How can a small helical protein hold a surface where oily side chains lie among charged ones? Nonpolar groups gain from being buried, while charges need water or an opposite charge nearby. That is the problem posed by this site on an archaeal NusA-like transcription termination signal-binding factor. All structures and outcomes here come from computation, and none has been tested at the bench.

Target sequence: MKLGNEELRYMRALETVAGVSARDCIIFKNKLVFIINAEGIGKAIGKKGSNVKKLSEKMGKNIELMEYSNDAAEFVKKALGSIRFEKAEILDGEKKAMQLSMDFENRKKLLDNIGRLKKLKEIVKREYNIGDIRVR

Starting binder, an 86-residue minibinder: SLVEAKAKAVKDASDKFMNAIIDVYDNKIDVTELDKAFNAEFPPILKEYLKVAKKKKGMKKLAKKFKSRYKDLKKFIKNLKEEQAQ

Here is the predicted structure of the unmutated complex.
Amino acid sequence: MKLGNEELRYMRALETVAGVSARDCIIFKNKLVFIINAEGIGKAIGKKGSNVKKLSEKMGKNIELMEYSNDAAEFVKKALGSIRFEKAEILDGEKKAMQLSMDFENRKKLLDNIGRLKKLKEIVKREYNIGDIRVR
Amino acid sequence: SLVEAKAKAVKDASDKFMNAIIDVYDNKIDVTELDKAFNAEFPPILKEYLKVAKKKKGMKKLAKKFKSRYKDLKKFIKNLKEEQAQ
């Protein structure tokens, strides 16, 4: 896991505002994603999202907080929010892949927000060494 | 039954092309190739199901759902083509 000077600066800002150490910070074009351990996620959000708002104003970027889990499927479940799947399976091969059992309506929701799926694929590769997310 | 087999073929094609759309966003395959494959493969599969379902009472709801899937997939592919042309 490689953290540049920009990521470290953002993680220090999170510590200053919310008193929480992030597990990871990932910079996307229009968004910062912090990966936060479960015990710190509420503190990172703050009352009525106050800490997220302060961070967003300070950094001039949209902030997303994602709760870390030891189980990649639980991480993805929380990250997808209202988009539902019935089952997640890890498929072993040359590269690990996560296959989501998902009805057509939820697959449509996923495609309607494909940028979110693209980011999530990058995050699960970084955090869990899972190279792809597929639907069935 | 025959109608169940044809319905499965539509479902399998839906899965295939949904994943192919994702592969285009991942730069794994070309949208032109996806468009060609979709137009060659999905309409005949849907048509075969509709032929069998037409003769069986109670299949209107599923037939409408499958037609809607075709329309949705076609729209997603069209949008991808427009995005990459810009």
């Amino acid at each position: 896991m490689k953290l540049g000077n920009e990521e470290l600066r953002y993680m220090r800002a999170l510590e200053t505002v919310a008193g929480v150490s992030a597990r990871d910070c990932i910079i996307f074009k229009n968004k910062l994603v912090f990966i936060i351990n479960a015990e710190g996620i509420g503190k990172a959000i703050g009352k009525k999202g106050s800490n997220v708002k302060k961070l967003s104003e300070k950094m001039g970027k949209n902030i997303e907080l994602m709760e870390y889990s030891n189980d990649a499927a639980e991480f993805v479940k929380k990250a997808l929010g209202s988009i539902r799947f019935e089952k997640a399976e890890i498929l072993d091969g040359e590269k690990k892949a996560m296959q989501l059992s998902m009805d057509f309506e939820n697959r449509k929701k996923l495609l309607d927000n494909i940028g979110r799926l693209k980011k999530l694929k990058e995050i699960v590769k970084r955090e869990y060494n899972i190279g792809d997310i597929r639907v069935r | 039954s025959l109608v169940e087999a044809k319905a499965k073929a539509v479902k399998d094609a839906s899965d295939k092309f949904m994943n192919a759309i994702i592969d285009v966003y991942d730069n794994k395959i070309d949208v032109t190739e996806l468009d060609k494959a979709f137009n060659a493969e999905f309409p005949p599969i849907l048509k075969e199901y509709l032929k069998v379902a037409k003769k069986k009472k109670g299949m209107k709801k599923l037939a409408k759902k499958f037609k809607s899937r075709y329309k949705d997939l076609k729209k997603f592919i069209k949008n991808l083509k427009e995005e990459q042309a810009q």

The target offers helical residues from Phe104 to Lys121 and strand residues from Asp132 to Arg136. The binder meets them mainly with its first and third helices. Every mutation is in the binder, and each design is built on and compared with the current lead, initially the starting sequence.

Problem: Is predicted binding impaired by Asp26→Asn + Lys28→Arg?

Solution: Yes, severely, and no reliable pose emerges. Asp26, ending the first helix, paired with target Lys121, and loop residue Lys28 with target Asp132. Asparagine gives up the negative charge while arginine keeps the positive one, but neither can be blamed alone.

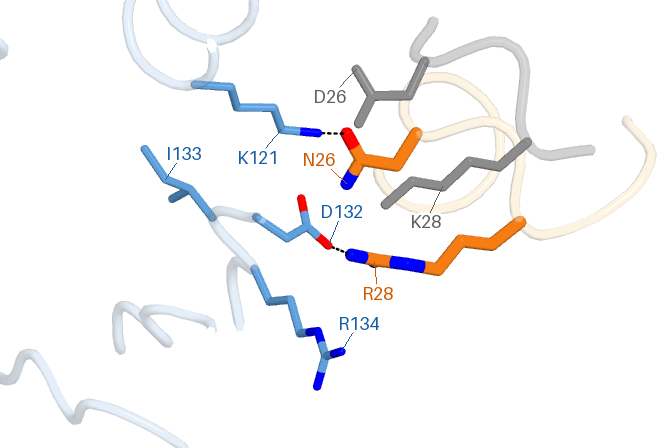
Asp26→Asn + Lys28→Arg near target Lys121 and Asp132, with old side chains gray, new ones orange and target residues blue. Each close-up shows one of several predicted models, with close polar atoms joined by dashes; the discussion ignores those that don't recur across predictions.

Problem: If the Tyr25→Lys + Asp26→Glu variant were made, would its modelled grip loosen?

Solution: Yes, it is expected to loosen. Glu26 keeps the salt bridge to target Lys121. Lys25 still meets target Ile114 and adds a backbone hydrogen bond to target Lys118. Trading a ring for a positive charge beside that lysine may be the cost.

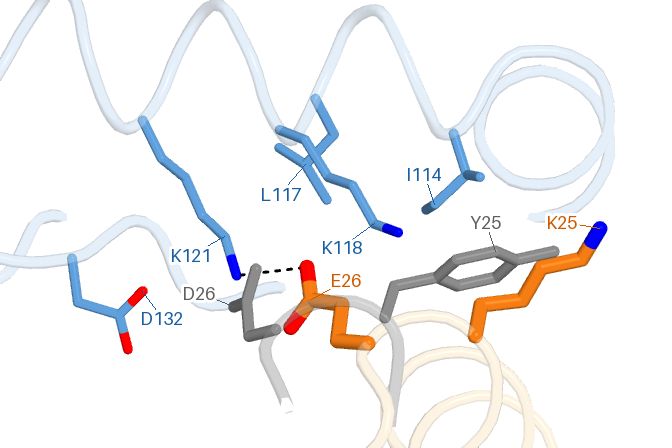
Tyr25→Lys + Asp26→Glu near target Ile114, Lys118 and Lys121.

Problem: Determine whether predicted binding rises after Ala5→Lys + Ile21→Val.

Solution: It rises, and this becomes the current lead. Both positions lie in the first helix. The smaller Val21 touches target Leu111 as isoleucine did, and position 5 has no lasting contact either way, so the contacts leave the gain unexplained.

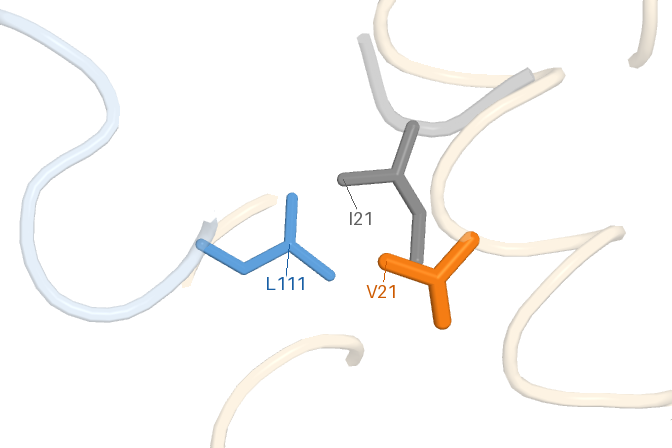
Ile21→Val beside target Leu111.

Problem: Is the Asp26→Leu + Lys28→Glu version a better predicted binder than the current lead?

Solution: Yes, it is better, and both mutations are kept. Position 26 exchanges its salt bridge to target Lys121 for nonpolar contact with target Leu117 and Lys118. Lys28 had no stable partner in the current lead, and Glu28 only grazes target Lys118. Binder Asn19 and Asn27 gain contacts with target Arg136 and Lys121, respectively, while binder Leu73 leaves target Phe104. Added burial plausibly helps.

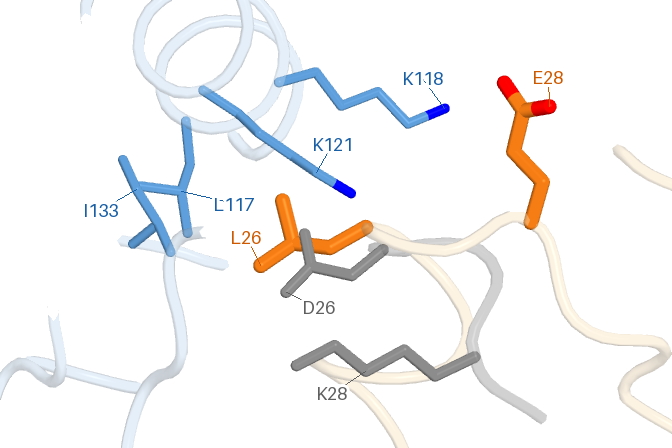
Asp26→Leu + Lys28→Glu near target Leu117 and Lys118, with the old binder overlaid on the new pose.

Problem: Does the model have Arg69→Ile + Phe76→Met binding more tightly or more loosely?

Solution: Far more loosely in the model. In the third helix, Ile69 loses arginine's contact with target Phe104, and Met76 keeps target Leu111 but loses target Lys108. Binder Asp72 also stops resting against that lysine. The shorter branch and the missing ring seem to undermine this helix's hold.

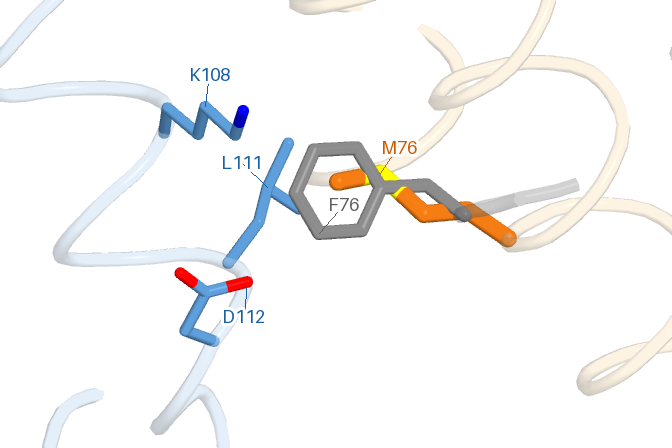
Phe76→Met near target Lys108, Leu111 and Asp112.

Problem: Is computed binding impaired by Ile29→Ala + Asp72→Glu?

Solution: Yes, badly. Yet Glu72 retains aspartate's salt bridge to target Lys108, and loop position 29 has no persistent target contact before or after. The contacts do not account for the loss.

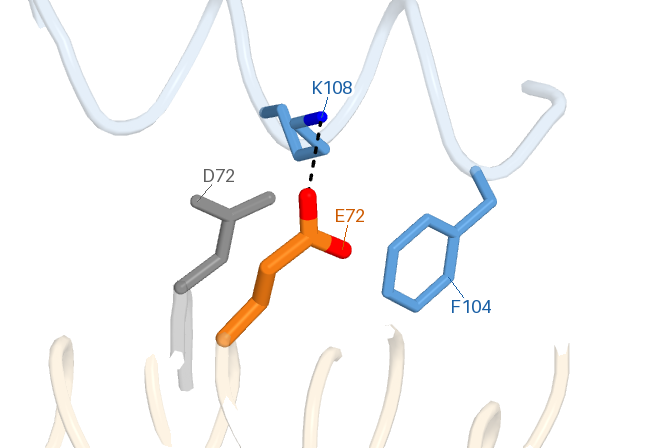
Asp72→Glu near target Phe104 and Lys108.

Problem: Would the Ile22→Phe + Tyr25→His variant be expected to lose grip?

Solution: No, its predicted grip tightens, making it the current lead. Ile22, in the first helix, touched target Arg107, Leu111 and Val135; phenylalanine also reaches target Leu110, Ile114 and Leu117. His25 keeps target Ile114 and swaps target Leu111 for Lys118, while binder Asn27 loses its hydrogen bond. Fuller coverage of the hydrophobic patch is a likely reason, though histidine may contribute.

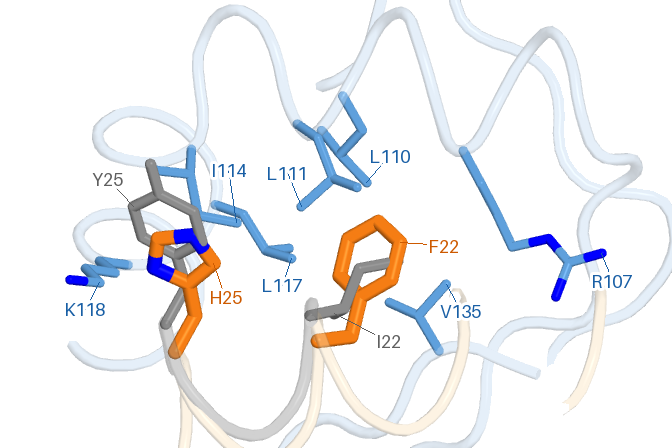
Ile22→Phe + Tyr25→His among target Leu110, Leu111, Ile114, Leu117 and Lys118.

Problem: Determine whether modelled binding rises after His25→Lys + Asn27→Asp.

Solution: No, it falls steeply, leaving no trustworthy pose. His25 lay against target Ile114 and Lys118, while neighbouring Asn27 brushed target Lys121 and Asp132. Each new charge could face a like one, lysine near Lys118 and aspartate near Asp132.

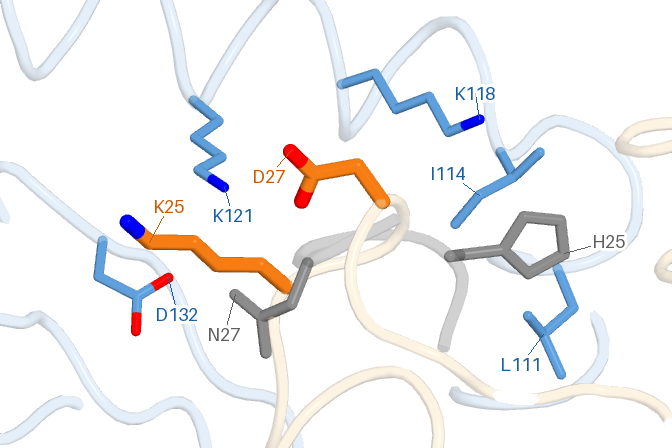
His25→Lys + Asn27→Asp overlaid on the earlier pose, near target Ile114, Lys118 and Asp132.

Problem: Is the Ser14→Ala + Gln84→Asn version predicted to outdo the current lead?

Solution: No, it is a poorer predicted binder. Ser14, in the first helix, rests against target Phe104, which alanine scarcely reaches. Position 84, near the chain's end, has no regular partner in either form, so the thinner contact at 14 is the more visible suspect.

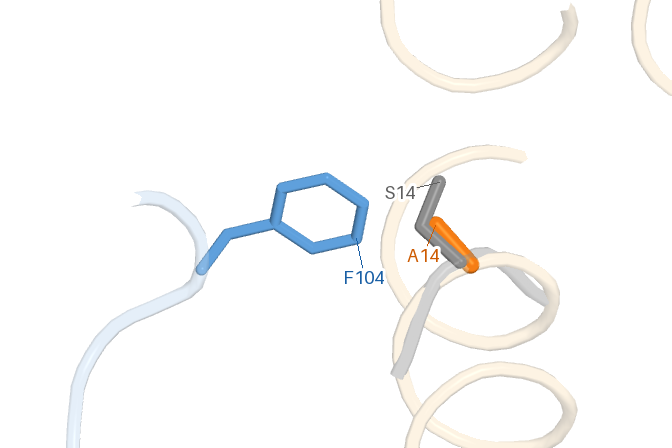
Ser14→Ala beside target Phe104.

Problem: Is His25→Lys + Arg69→Tyr predicted to bind more tightly or more loosely?

Solution: Much more loosely. Lys25 keeps target Ile114 and trades target Lys118 for Leu111, while Tyr69 still meets target Phe104. Binder Leu26, Asp72 and Leu73 gain contacts, but binder Met18 loses target Leu111, and binder Asn19 and Asp23 lose target Arg136. The first helix appears to sit less well.

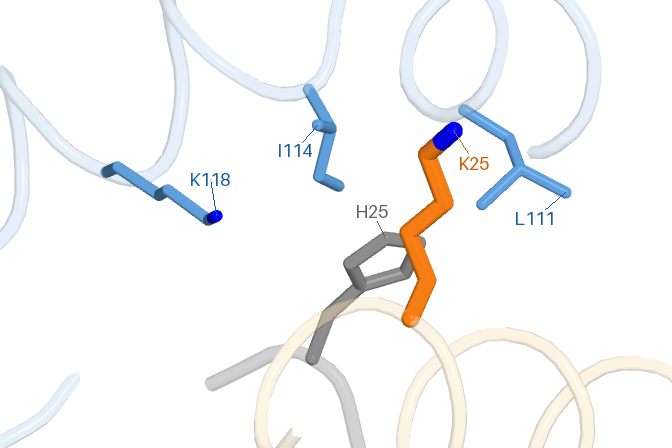
His25→Lys near target Leu111, Ile114 and Lys118.

Problem: Is predicted binding impaired by Met18→Glu + Arg69→Tyr?

Solution: Yes, greatly, and the binder has no dependable placement. Met18, in the first helix, nestled among target Phe104, Arg107 and Leu111, and Arg69 also touched target Phe104. Burying glutamate there is probably costly, but Tyr69 appeared in the previous large loss too.

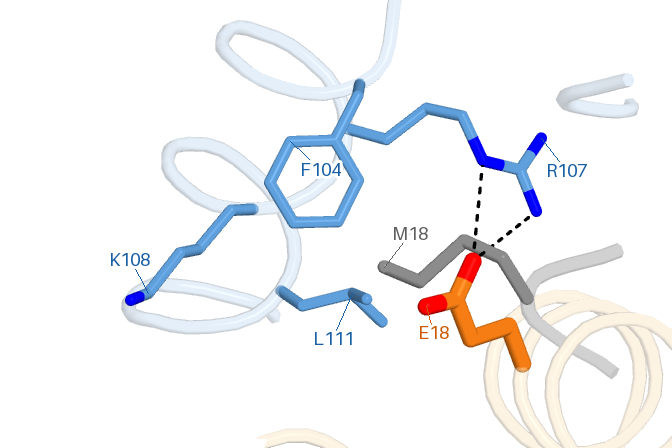
Met18→Glu among target Phe104, Arg107 and Leu111.

Problem: If Asp23→Phe + Glu83→Asp were made, would the computed grip weaken?

Solution: Yes, it is expected to weaken. Asp23, in the first helix, paired with target Arg136, and Glu83, late in the third, with target Lys118. Neither replacement holds a contact: phenylalanine has no charge, and aspartate may be too short.

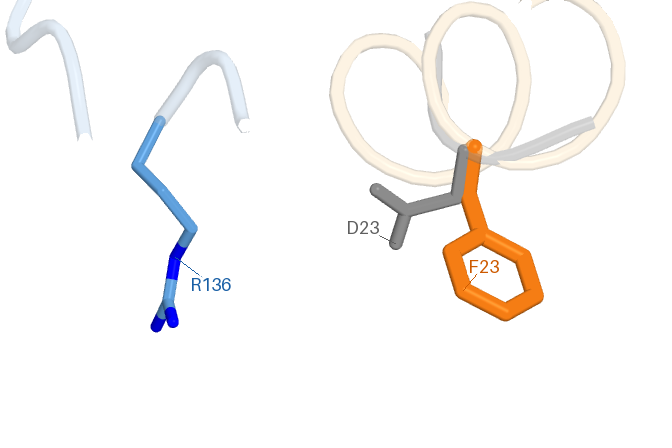
Asp23→Phe near target Arg136.

Problem: Determine whether predicted binding rises after Asp23→Phe + Lys75→Glu.

Solution: No, it falls. The bridge to target Arg136 disappears again, and reversing the charge at third-helix position 75 removes the bridge to target Asp112. These ion pairs seem useful, although neither design removes just one.

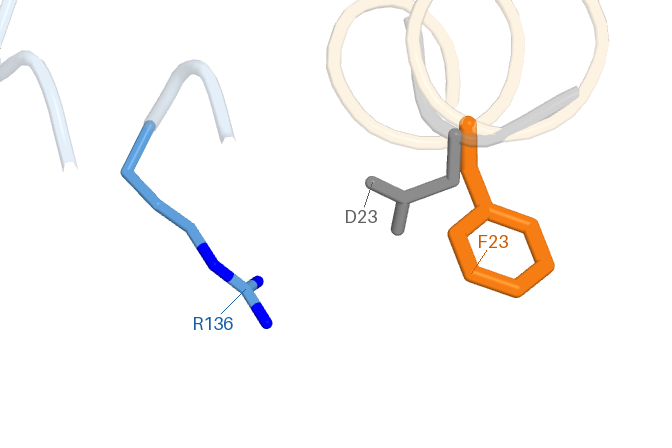
Asp23→Phe shown with target Arg136.

Problem: Is the Ser14→Thr + Phe22→Tyr version a better binder in the model?

Solution: No, the two are predicted to be on par, so the current lead stays. Thr14 maintains contact with target Phe104. Tyr22 keeps phenylalanine's neighbours and hydrogen-bonds to the backbone of target Arg107, while binder Arg69 gains a salt bridge to target Glu105. New polar bonds may merely repay the cost of shedding water.

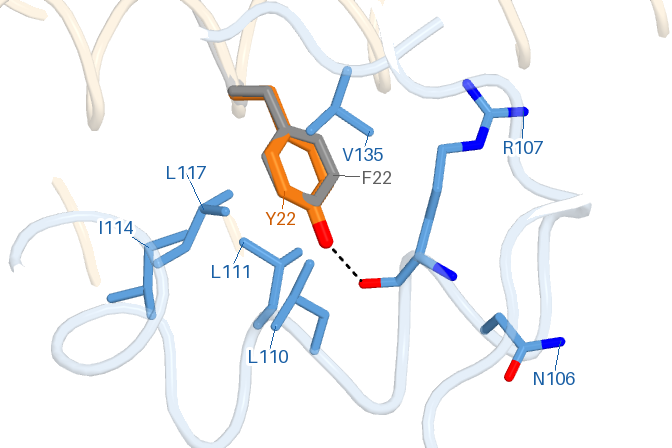
Phe22→Tyr among target Arg107, Leu110, Leu111 and Val135.

Problem: Should Phe22→Arg + Phe76→Met bind more tightly or more loosely, by prediction?

Solution: Far more loosely, with no credible pose computed. Both helices lose a ring that touched target Leu111. Arginine would bring a charge into the hydrophobic patch beside target Arg107, though Met76 has already featured in a large loss.

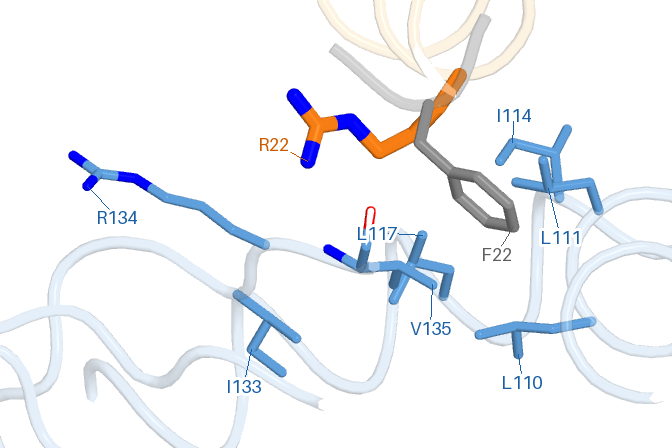
Phe22→Arg near target Leu110, Leu111, Ile114 and Leu117.

Problem: Is modelled binding impaired by Leu26→Phe + Arg69→Lys?

Solution: Yes, sharply. Leu26 touched target Leu117 and made a backbone hydrogen bond with target Lys121. Phe26 loses that bond but spreads across target Ile114, Leu117, Lys118 and Lys121. Lys69 still meets target Phe104, without arginine's flat guanidinium group. Either change could be responsible; broader contact is no guarantee.

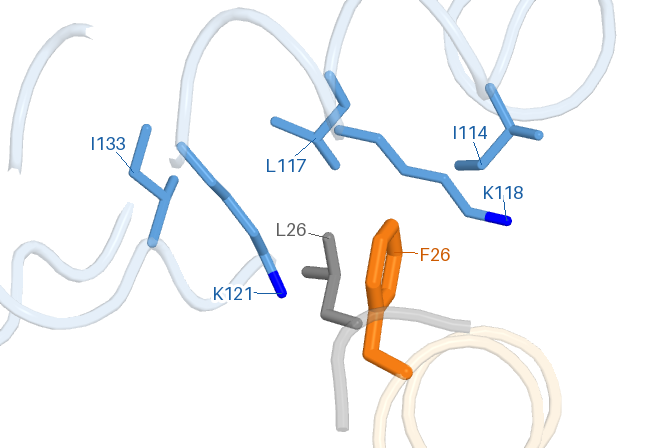
Leu26→Phe near target Ile114, Leu117, Lys118 and Lys121.

Problem: Would the Asp15→Met + Leu26→Ile variant be predicted to lose grip?

Solution: No, its modelled grip stays about the same, and the current lead is retained. In the first helix, Met15 replaces a salt bridge to target Arg107 with simple contact. Ile26 touches target Leu117 and Lys121 without the hydrogen bond. Binder Met18 gains target Lys108, and binder Asp72 and Leu73 gain target Phe104, perhaps compensating.

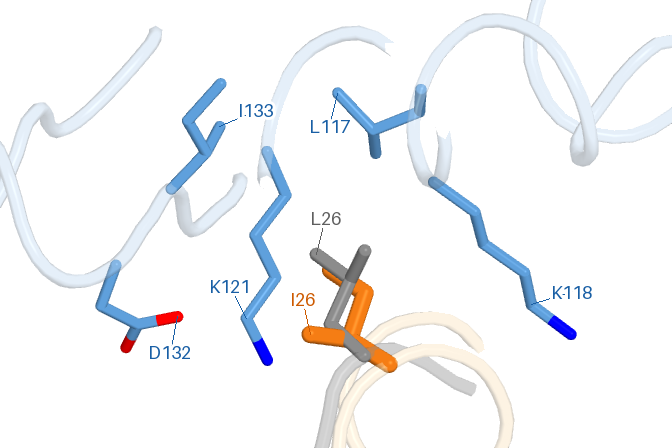
Leu26→Ile near target Leu117 and Lys121.

Problem: Determine whether computed binding rises after Asn19→Ser + Asn27→Gln.

Solution: No, it stays about level, and neither mutation is kept. Asn19, in the first helix, hydrogen-bonded to target Arg107 and leaned on target Arg136; serine only skims them. Gln27 remains peripheral, grazing target Asp132, and binder Met18 gains target Lys108. Asn19's hydrogen bond appears dispensable here.

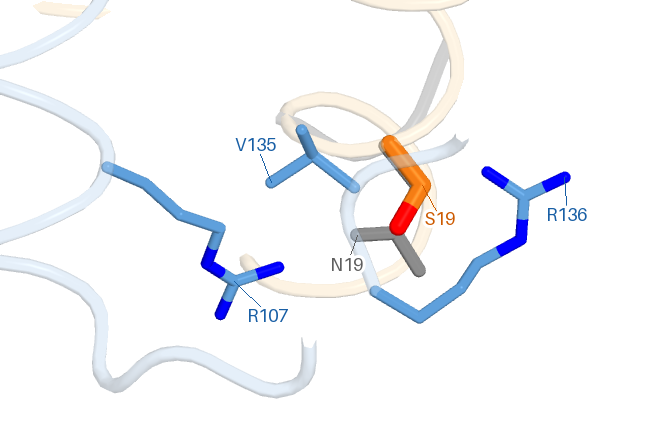
Asn19→Ser near target Arg107, Val135 and Arg136.

The best design overall carries Ala5→Lys + Ile21→Val + Ile22→Phe + Tyr25→His + Asp26→Leu + Lys28→Glu. It has a confidently modelled interface and is predicted to bind far better than the starting binder.

Final sequence: SLVEKKAKAVKDASDKFMNAVFDVHLNEIDVTELDKAFNAEFPPILKEYLKVAKKKKGMKKLAKKFKSRYKDLKKFIKNLKEEQAQ

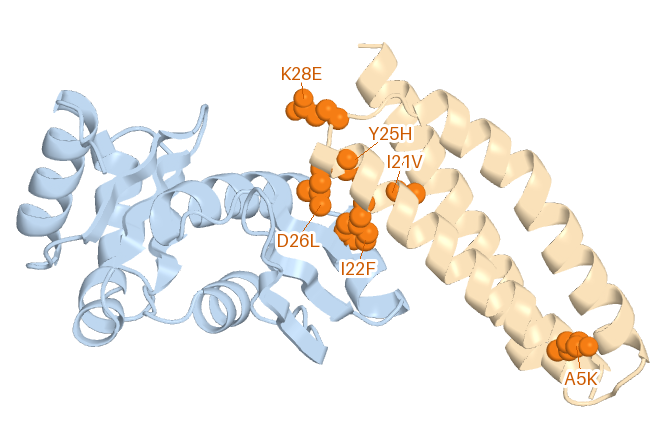
The final complex, with the target pale blue, the binder pale orange and side chains that differ from the start as orange spheres.

What, then, does this target want? Since mutations came in pairs, single-position preferences remain inferences. The predictions favor a nonpolar centre: phenylalanine or tyrosine at binder position 22 against target Leu110, Leu111, Ile114, Leu117 and Val135, with binder Met18, Val21 and Phe76 around target Leu111. They favor leucine or isoleucine at binder position 26 against target Leu117, and an uncharged ring such as histidine at 25 against target Ile114. Beside target Phe104, they favor serine or threonine at binder position 14 and arginine at 69, where every replacement accompanied a large loss.

Around that centre, the predictions favor complementary charges: binder Asp23, Asp72, Lys75 and Glu83 facing target Arg136, Lys108, Asp112 and Lys118, respectively. Binder positions 15 and 19 look more forgiving. The changes to avoid in the binder, on this computed evidence, are charges at 18 or 22, lysine at 25, methionine at 76 and the removal of several salt bridges at once.